A binder for this TlpA family protein disulfide reductase, from a Flavobacteriales bacterium, faces a surface where charged and nonpolar side chains lie close together. It has to cover oily groups without burying charges that lack a partner. All structures and binding changes here are computed by a model, not measured.

Target: MLKTKYEKSISQRKIPNQPPPKKKSSGKNSTYAAGDVAPDIIMNNTAGETLRLSDLKGQIVLIDFWASWCGPCRRENPNLVRAYEKYHSKGFEVFSVSLDSNKDKWIKAIEKDGLAWDNHVCDLQGWRNEASRAYGISSIPHAILVGKDGVIIRTHIRGAALETELEKLFD

Starting minibinder: MTQEEFLEAARRLAREALRAFLRRFPGRRVSREEARRFAREFVGRRASGFPPHKREFMFRFAFHLVYRAAAEQ

A model of the two together, with the target as the first chain:
């Protein structure tokens, strides 16, 4: 079913115990920045299967922190759908981390907003979501663009800025 | 066609795929690949009037719903 917990623990030792005590005293809402290696995210999908962000290496990945109850997130979703439609065949993936605590609301929002990619994860812990904590996410929407090598290209990216960046990368 | 109209068509087709899947595999678990094959065939027969990139989107949306249901059985 899964790689053994031991194998996963070994492959991720540098990431799980390395959330750096970065100097974020200025009220920043993210621990990581462009040029940093994106910490792996290991979390269950809508079917209860474990997904790993690192399995998408080789693709340009947008990590999208959102929730069904987040109005601004829902308003941005059409832009994300258009970007996915246009660039998925060229090597663009979306990895959506939901801060929902109710599975039904999470899944219904995916369906209603047309979020047709496979990579939807949620641990149903709301703001205690392990990935949002590891990334230091204190407000949503928040999206992080990650290069093919797993290195962060941009943080706080969405809308027209996302489209512009994807044009640079794929066009 | 507007994005709203396309999304509604995609949602409708995905729900039809889900209903067909549940009739075909009542109470049975199927593999991810079996669910993918089912969704690909279902969408391929019904979305031929759409451009390739929209057909791919519709396939992926239907697959998401079908596989979630398969995993819950």
């Amino acid at each position: 079913m899964l790689k053994t917990k031991y194998e996963k623990s070994i492959s991720q030792r540098k990431i799980p115990n390395q959330p750096p005590p970065k100097k974020k005293s200025s009220g920043k809402n993210s621990t990581y920045a462009a040029g940093d290696v994106a910490p792996d995210i290991i979390m269950n999908n809508t079917a209860g299967e474990t997904l790993r962000l690192s399995d998408l290496k080789g693709q340009i990945v947008l990590i999208d922190f959102w929730a069904s109850w987040c109005g601004p997130c829902r308003r941005e979703n059409p832009n994300l759908v258009r970007a996915y439609e246009k660039y998925h065949s060229k090597g663009f993936e979306v990895f959506s981390v939901s801060l929902d605590s109710n599975k039904d609301k999470w899944i219904k929002a995916i369906e209603k907003d047309g979020l047709a990619w496979d990579n939807h994860v949620c641990d149903l812990q709301g703001w205690r979501n392990e990935a949002s904590r590891a990334y230091g996410i204190s407000s949503i929407p928040h999206a992080i663009l990650v290069g093919k090598d797993g290195v962060i290209i941009r943080t706080h990216i969405r809308g027209a800025a996302l489209e512009t960046e994807l044009e640079k990368l794929f066009d | 066609m507007t994005q709203e109209e396309f999304l509604e068509a995609a949602r409708r087709l995905a729900r039809e795929a889900l209903r067909a899947f549940l009739r075909r595999f009542p109470g049975r678990r199927v593999s991810r690949e079996e669910a993918r094959r089912f969704a690909r065939e279902f969408v391929g027969r019904r979305a031929s009037g759409f451009p390739p990139h929209k057909r791919e989107f519709m396939f992926r949306f239907a697959f998401h719903l079908v596989y979630r249901a398969a995993a819950e059985q």

Each design makes swaps in the template, the best binder so far. The first template has no reliably predicted placement on the target.

## Design 1

Could Lys54Ala weaken the interaction with the target?

Prediction: Yes, it likely does. The swap removes a positive charge from the binder's helix 3. Neither version docks convincingly, so no particular contact can be blamed.

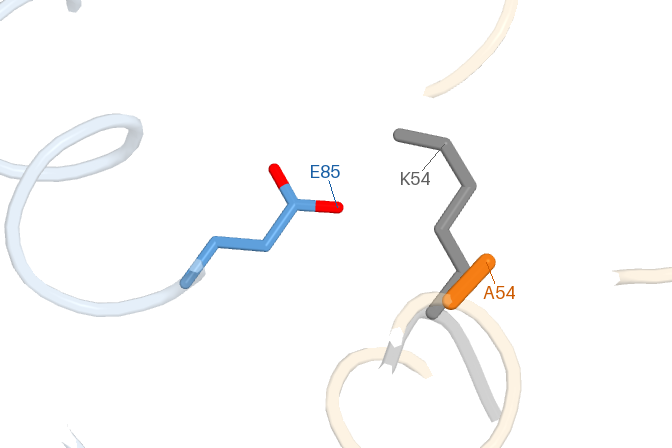
Lys54Ala near target Glu85, with the old side chain gray, the new one orange and target residues blue. Each close-up shows one of several predicted models, with close polar atoms joined by dashes; the text counts only contacts that most of the models share.

## Design 2

Is the Gln3Arg, Arg11Glu, Phe63His variant a stronger binder than the template?

Prediction: No, weaker. Helix 1 gains one charge and has another reversed, while helix 3 gets a more polar ring. Placement stays uncertain, leaving the loss unexplained.

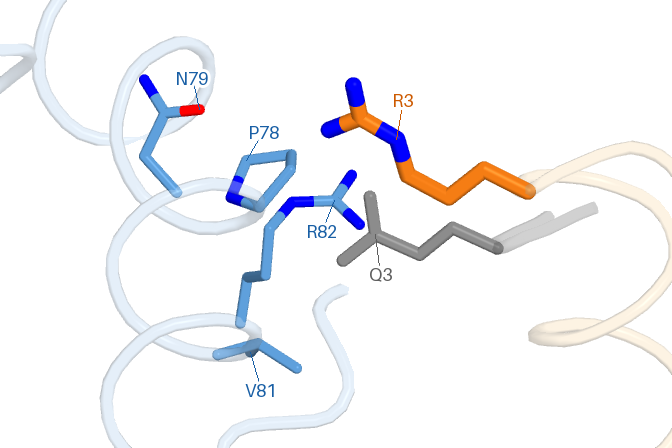
Gln3Arg beside target Pro78, Val81 and Arg82.

## Design 3

How do Arg11Leu and His64Asp affect the thermodynamic favourability of binding?

Prediction: It goes down. Helix 1 loses a positive charge and helix 3 gains a negative one. There are no dependable contacts to show which matters.

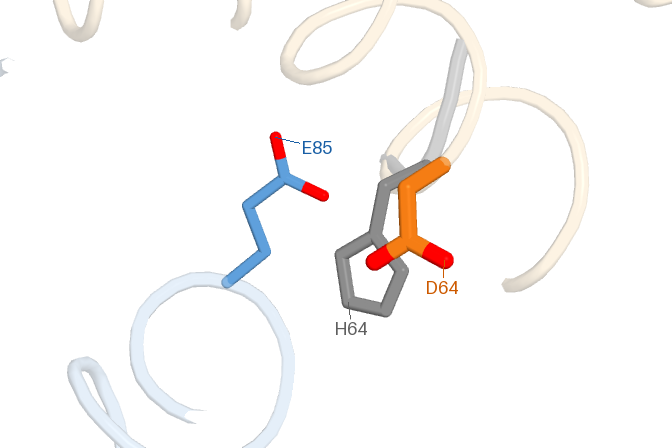
His64Asp near target Glu85, with the old binder laid onto the new pose.

## Design 4

Could Phe6Ile and Ala71Ile weaken the interaction?

Prediction: Yes, they likely do. Isoleucine branches close to the backbone and suits helices less well than alanine, a possible cost in helix 3. The interface remains unresolved.

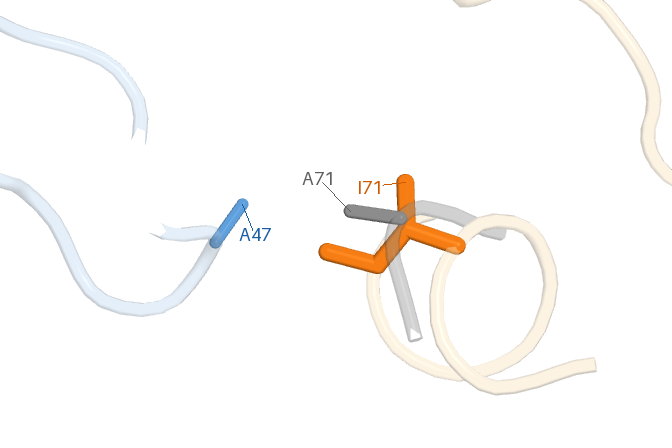
Ala71Ile beside target Ala47.

## Design 5

Does Glu34Asp make a stronger binder than the template?

Prediction: No, about equivalent. This helix 2 side chain shortens but keeps its charge, and docking is still uncertain. The template stays.

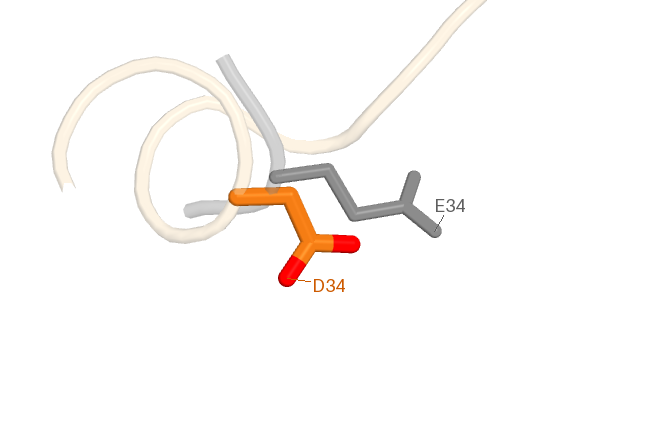
Glu34Asp, with no target residue close enough to draw.

## Design 6

How do Arg15Asn, Phe57Glu and Arg60Leu affect the favourability of binding?

Prediction: It goes down. Two arginines disappear, and an aromatic ring in helix 3 becomes an acid. Without a trustworthy complex, their effects cannot be separated.

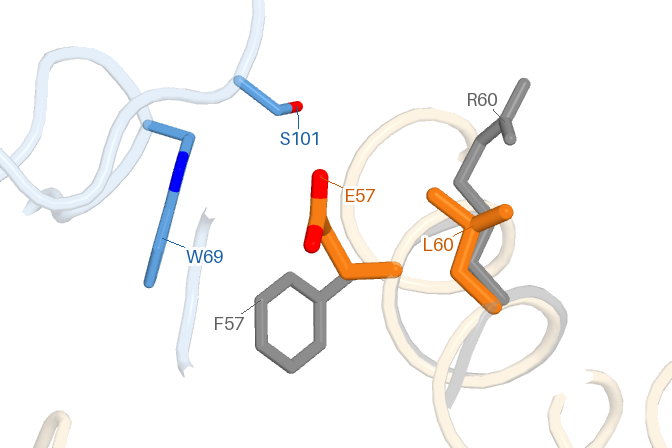
Phe57Glu and Arg60Leu near target Trp69 and Ser101, with the old binder laid onto the new pose.

## Design 7

Could Phe57Ile weaken the interaction?

Prediction: Yes, it likely does. Both residues are nonpolar, so the ring's size or flat shape may matter, though no reliable contacts confirm this.

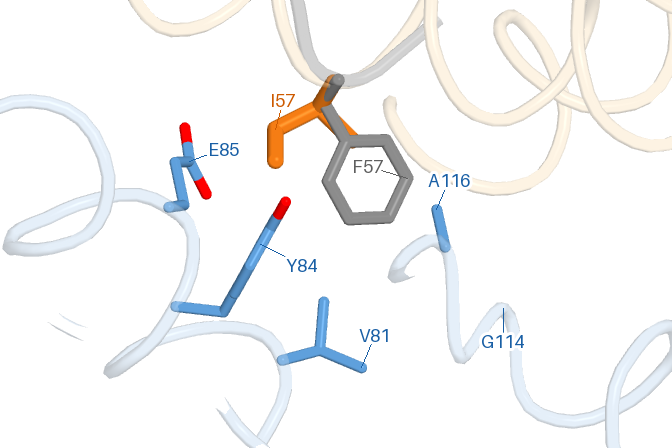
Phe57Ile among target Val81, Tyr84, Glu85 and Ala116.

## Design 8

Is the Phe57Glu, Arg60Trp variant a stronger binder than the template?

Prediction: No, weaker. Adding a ring at 60 while removing one at 57 yields no settled placement. Every replacement of Phe57 so far has accompanied a predicted loss.

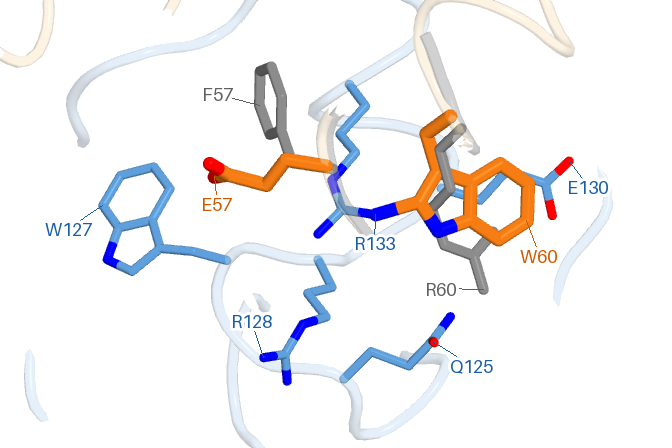
Phe57Glu and Arg60Trp near target Trp127, Arg128 and Glu130, with the old binder laid onto the new pose.

## Design 9

How do Tyr67Gln and Arg68Glu affect the favourability of binding?

Prediction: It goes down. Late in helix 3, a ring is lost and a charge reversed. The modelled complex is too uncertain to say why this hurts.

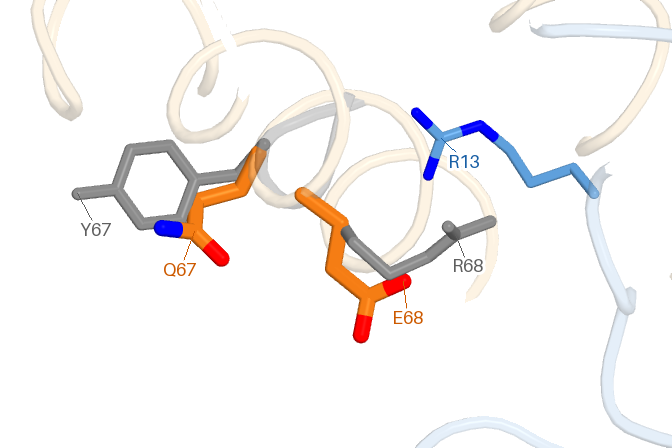
Tyr67Gln and Arg68Glu near target Arg13, with the old binder laid onto the new pose.

## Design 10

Could His64Leu weaken the interaction?

Prediction: Unlikely; it should strengthen it greatly. The binder now has a confident placement, with Leu64 in helix 3 resting against target His120. Leucine favors helices and can be buried without a hydrogen-bond partner, so it plausibly fits here better than histidine or the aspartate of Design 3. This becomes the template.

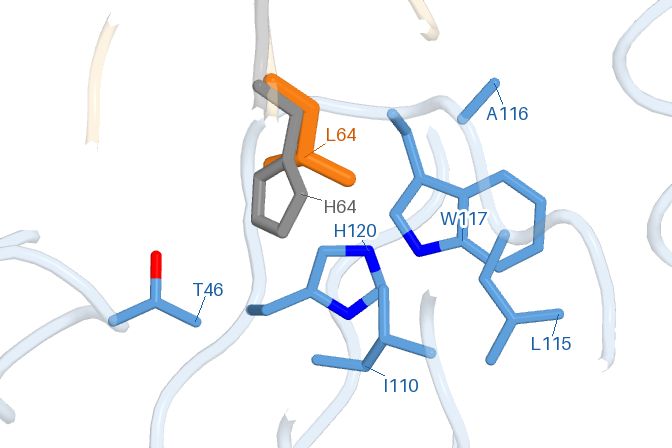
His64Leu among target Ile110, Leu115, Trp117 and His120.

## Design 11

Is the Gln3Phe, Arg24Glu variant a stronger binder than the template?

Prediction: Yes, stronger. In helix 1, Gln3 hydrogen-bonds to target Arg82 and the backbone of Pro78. Phe3 gives up those bonds and lies across target Val81, Arg82 and Glu85, probably covering their nonpolar carbons. Position 24 has no lasting target contact either way, but its charge reversal could still contribute.

Elsewhere, binder His53 gains a hydrogen bond to target Glu85, while binder Arg11 stops packing against Lys112 and binder Arg60 loses its hydrogen bond to Tyr84. Both swaps join the template.

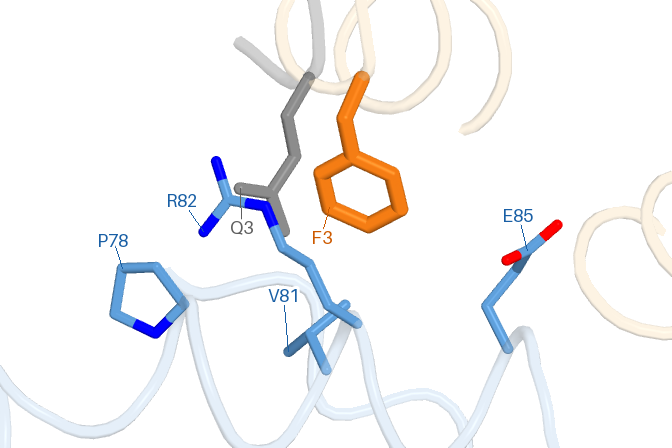
Gln3Phe beside target Pro78, Val81, Arg82 and Glu85.

## Design 12

How do Arg32Lys, Glu56Asp and Phe63Trp affect the favourability of binding?

Prediction: It goes up. The salt bridge from position 32 in helix 2 moves from target Asp118 to Glu49. In helix 3, Glu56 only grazes target His88, whereas the shorter Asp56 hydrogen-bonds to it. Trp63, though larger, makes less contact with target Asp118 than Phe63.

Binder Tyr67 gains a hydrogen bond to target Asn45. Binder Arg60 loses one to His88, and binder Ala71 leaves Ala47. Better polar pairing may explain the gain, but no single swap can be credited. All three enter the template.

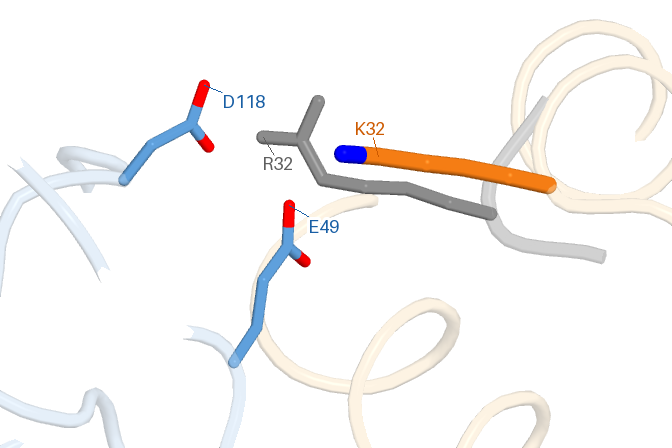
Arg32Lys with target Glu49 and Asp118.

## Design 13

Could Phe3Gln and Tyr67Thr weaken the interaction?

Prediction: Yes, likely by a lot. Gln3 regains its hydrogen bonds but gives up the ring's packing on target Val81 and Glu85. Tyr67 hydrogen-bonds to target Asn45 and Glu49 and covers Ala47; threonine, apparently too short, keeps none of this.

Binder Arg60 and Leu64 also lose their packing on target Ala116 and Ile110, respectively. Renewed packing by binder Trp63 on Asp118 and Ala71 on Ala47 does not compensate. The template stands.

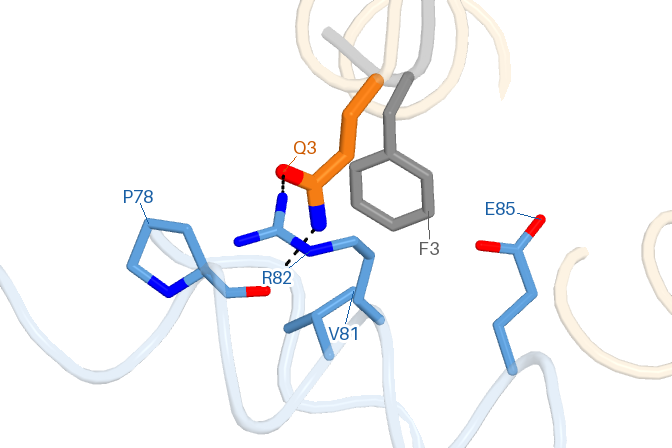
Phe3Gln beside target Pro78, Val81, Arg82 and Glu85.

## Design 14

Is the Phe57Leu, Phe61Tyr, Tyr67Lys variant a stronger binder than the template?

Prediction: No, much weaker. All three swaps lie in helix 3. Phe57 spans target Val81, Tyr84, Glu85 and Ala116, while Leu57 reaches only Tyr84 and Glu85. Tyr61 adds a hydrogen bond to the backbone of target Gly114 but loses Phe61's packing on Glu111. Lys67 merely brushes target Asp118, abandoning the tyrosine's partners. The lost contacts seem to outweigh the new bond, and the template is kept.

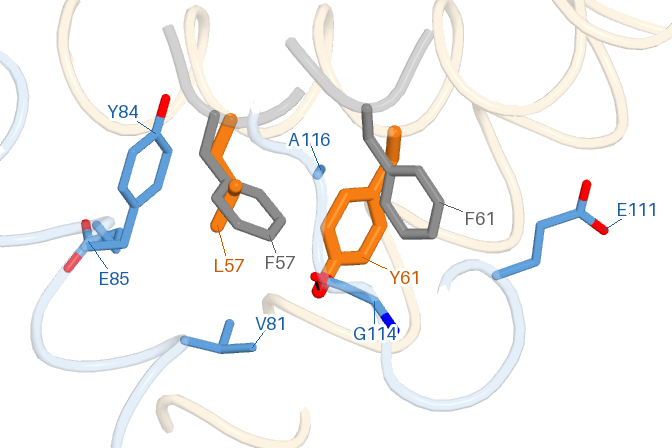
Phe57Leu and Phe61Tyr among target Val81, Tyr84, Glu85, Glu111, Gly114 and Ala116.

## Design 15

How do Arg60Tyr and Leu65Phe affect the favourability of binding?

Prediction: It falls sharply, and the placement becomes uncertain. In the template's helix 3, Arg60 lies along target Tyr84, His88 and Ala116 and forms a salt bridge with Asp118, while Leu65 sits against Glu111. Tyrosine cannot supply that positive charge, and either new ring might crowd the interface. Neither swap is kept.

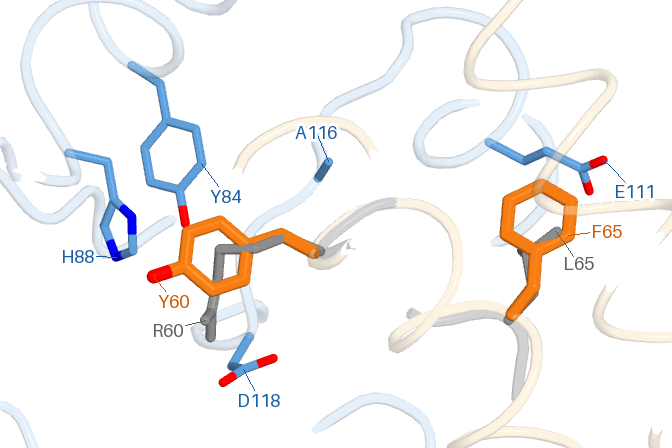
Arg60Tyr and Leu65Phe near target Tyr84, His88, Glu111 and Asp118, with the variant laid onto the template's pose.

## Design 16

Could Phe6Asp, Arg15Met and Leu64Arg weaken the interaction?

Prediction: Yes, likely severely, and no dependable placement remains. In the template, Phe6 hardly meets target Glu85, Arg15 forms a salt bridge with Glu111, and Leu64 nestles against Ile110. The swaps remove that bridge's positive partner and put charges at two nonpolar positions. Any of them could be responsible, though a cost for arginine would fit the other results at 64.

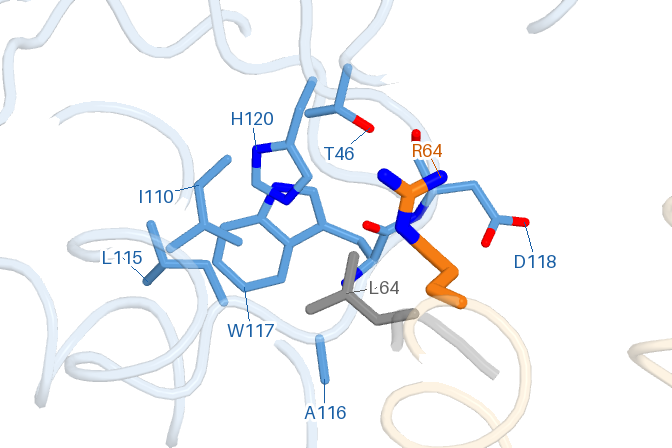
Leu64Arg among target Ile110, Leu115, Trp117 and His120, with the variant laid onto the template's pose.

## What this target wants

Design 12 is the best overall, with a confident interface and far stronger predicted binding than the start. It carries Gln3Phe, Arg24Glu, Arg32Lys, Glu56Asp, Phe63Trp and His64Leu.

Final sequence: MTFEEFLEAARRLAREALRAFLREFPGRRVSKEEARRFAREFVGRRASGFPPHKRDFMFRFAWLLVYRAAAEQ

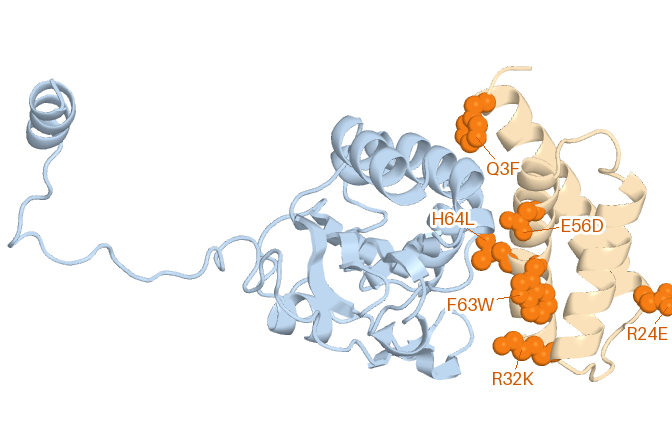
The final complex, with the target pale blue, the binder pale orange and side chains changed from the start as orange spheres.

The predictions favor a nonpolar face on helix 3. Leucine at 64, against target Ile110, has the clearest support. Phe57 spreads over target Val81, Tyr84 and Ala116, Phe61 covers Gly114 and Ala116, and Leu65 meets Glu111. From helix 1, Phe3 extends the packing to target Arg82.

They also favor well-matched polar partners around that face. Binder Arg15, Lys32, Lys54 and Arg60 pair with target Glu111, Glu49, Glu85 and Asp118, respectively. Binder His53 hydrogen-bonds to Glu85, Asp56 to His88, and Tyr67 to Asn45 and Glu49.

The predictions argue against polar or charged residues at 64, smaller side chains at 57, losing the tyrosine at 67, and removing the positive charges that face the target's acids. Much of that evidence comes from combined swaps, so it is firmest for Lys54, Phe57 and Leu64, the positions among these that were changed alone.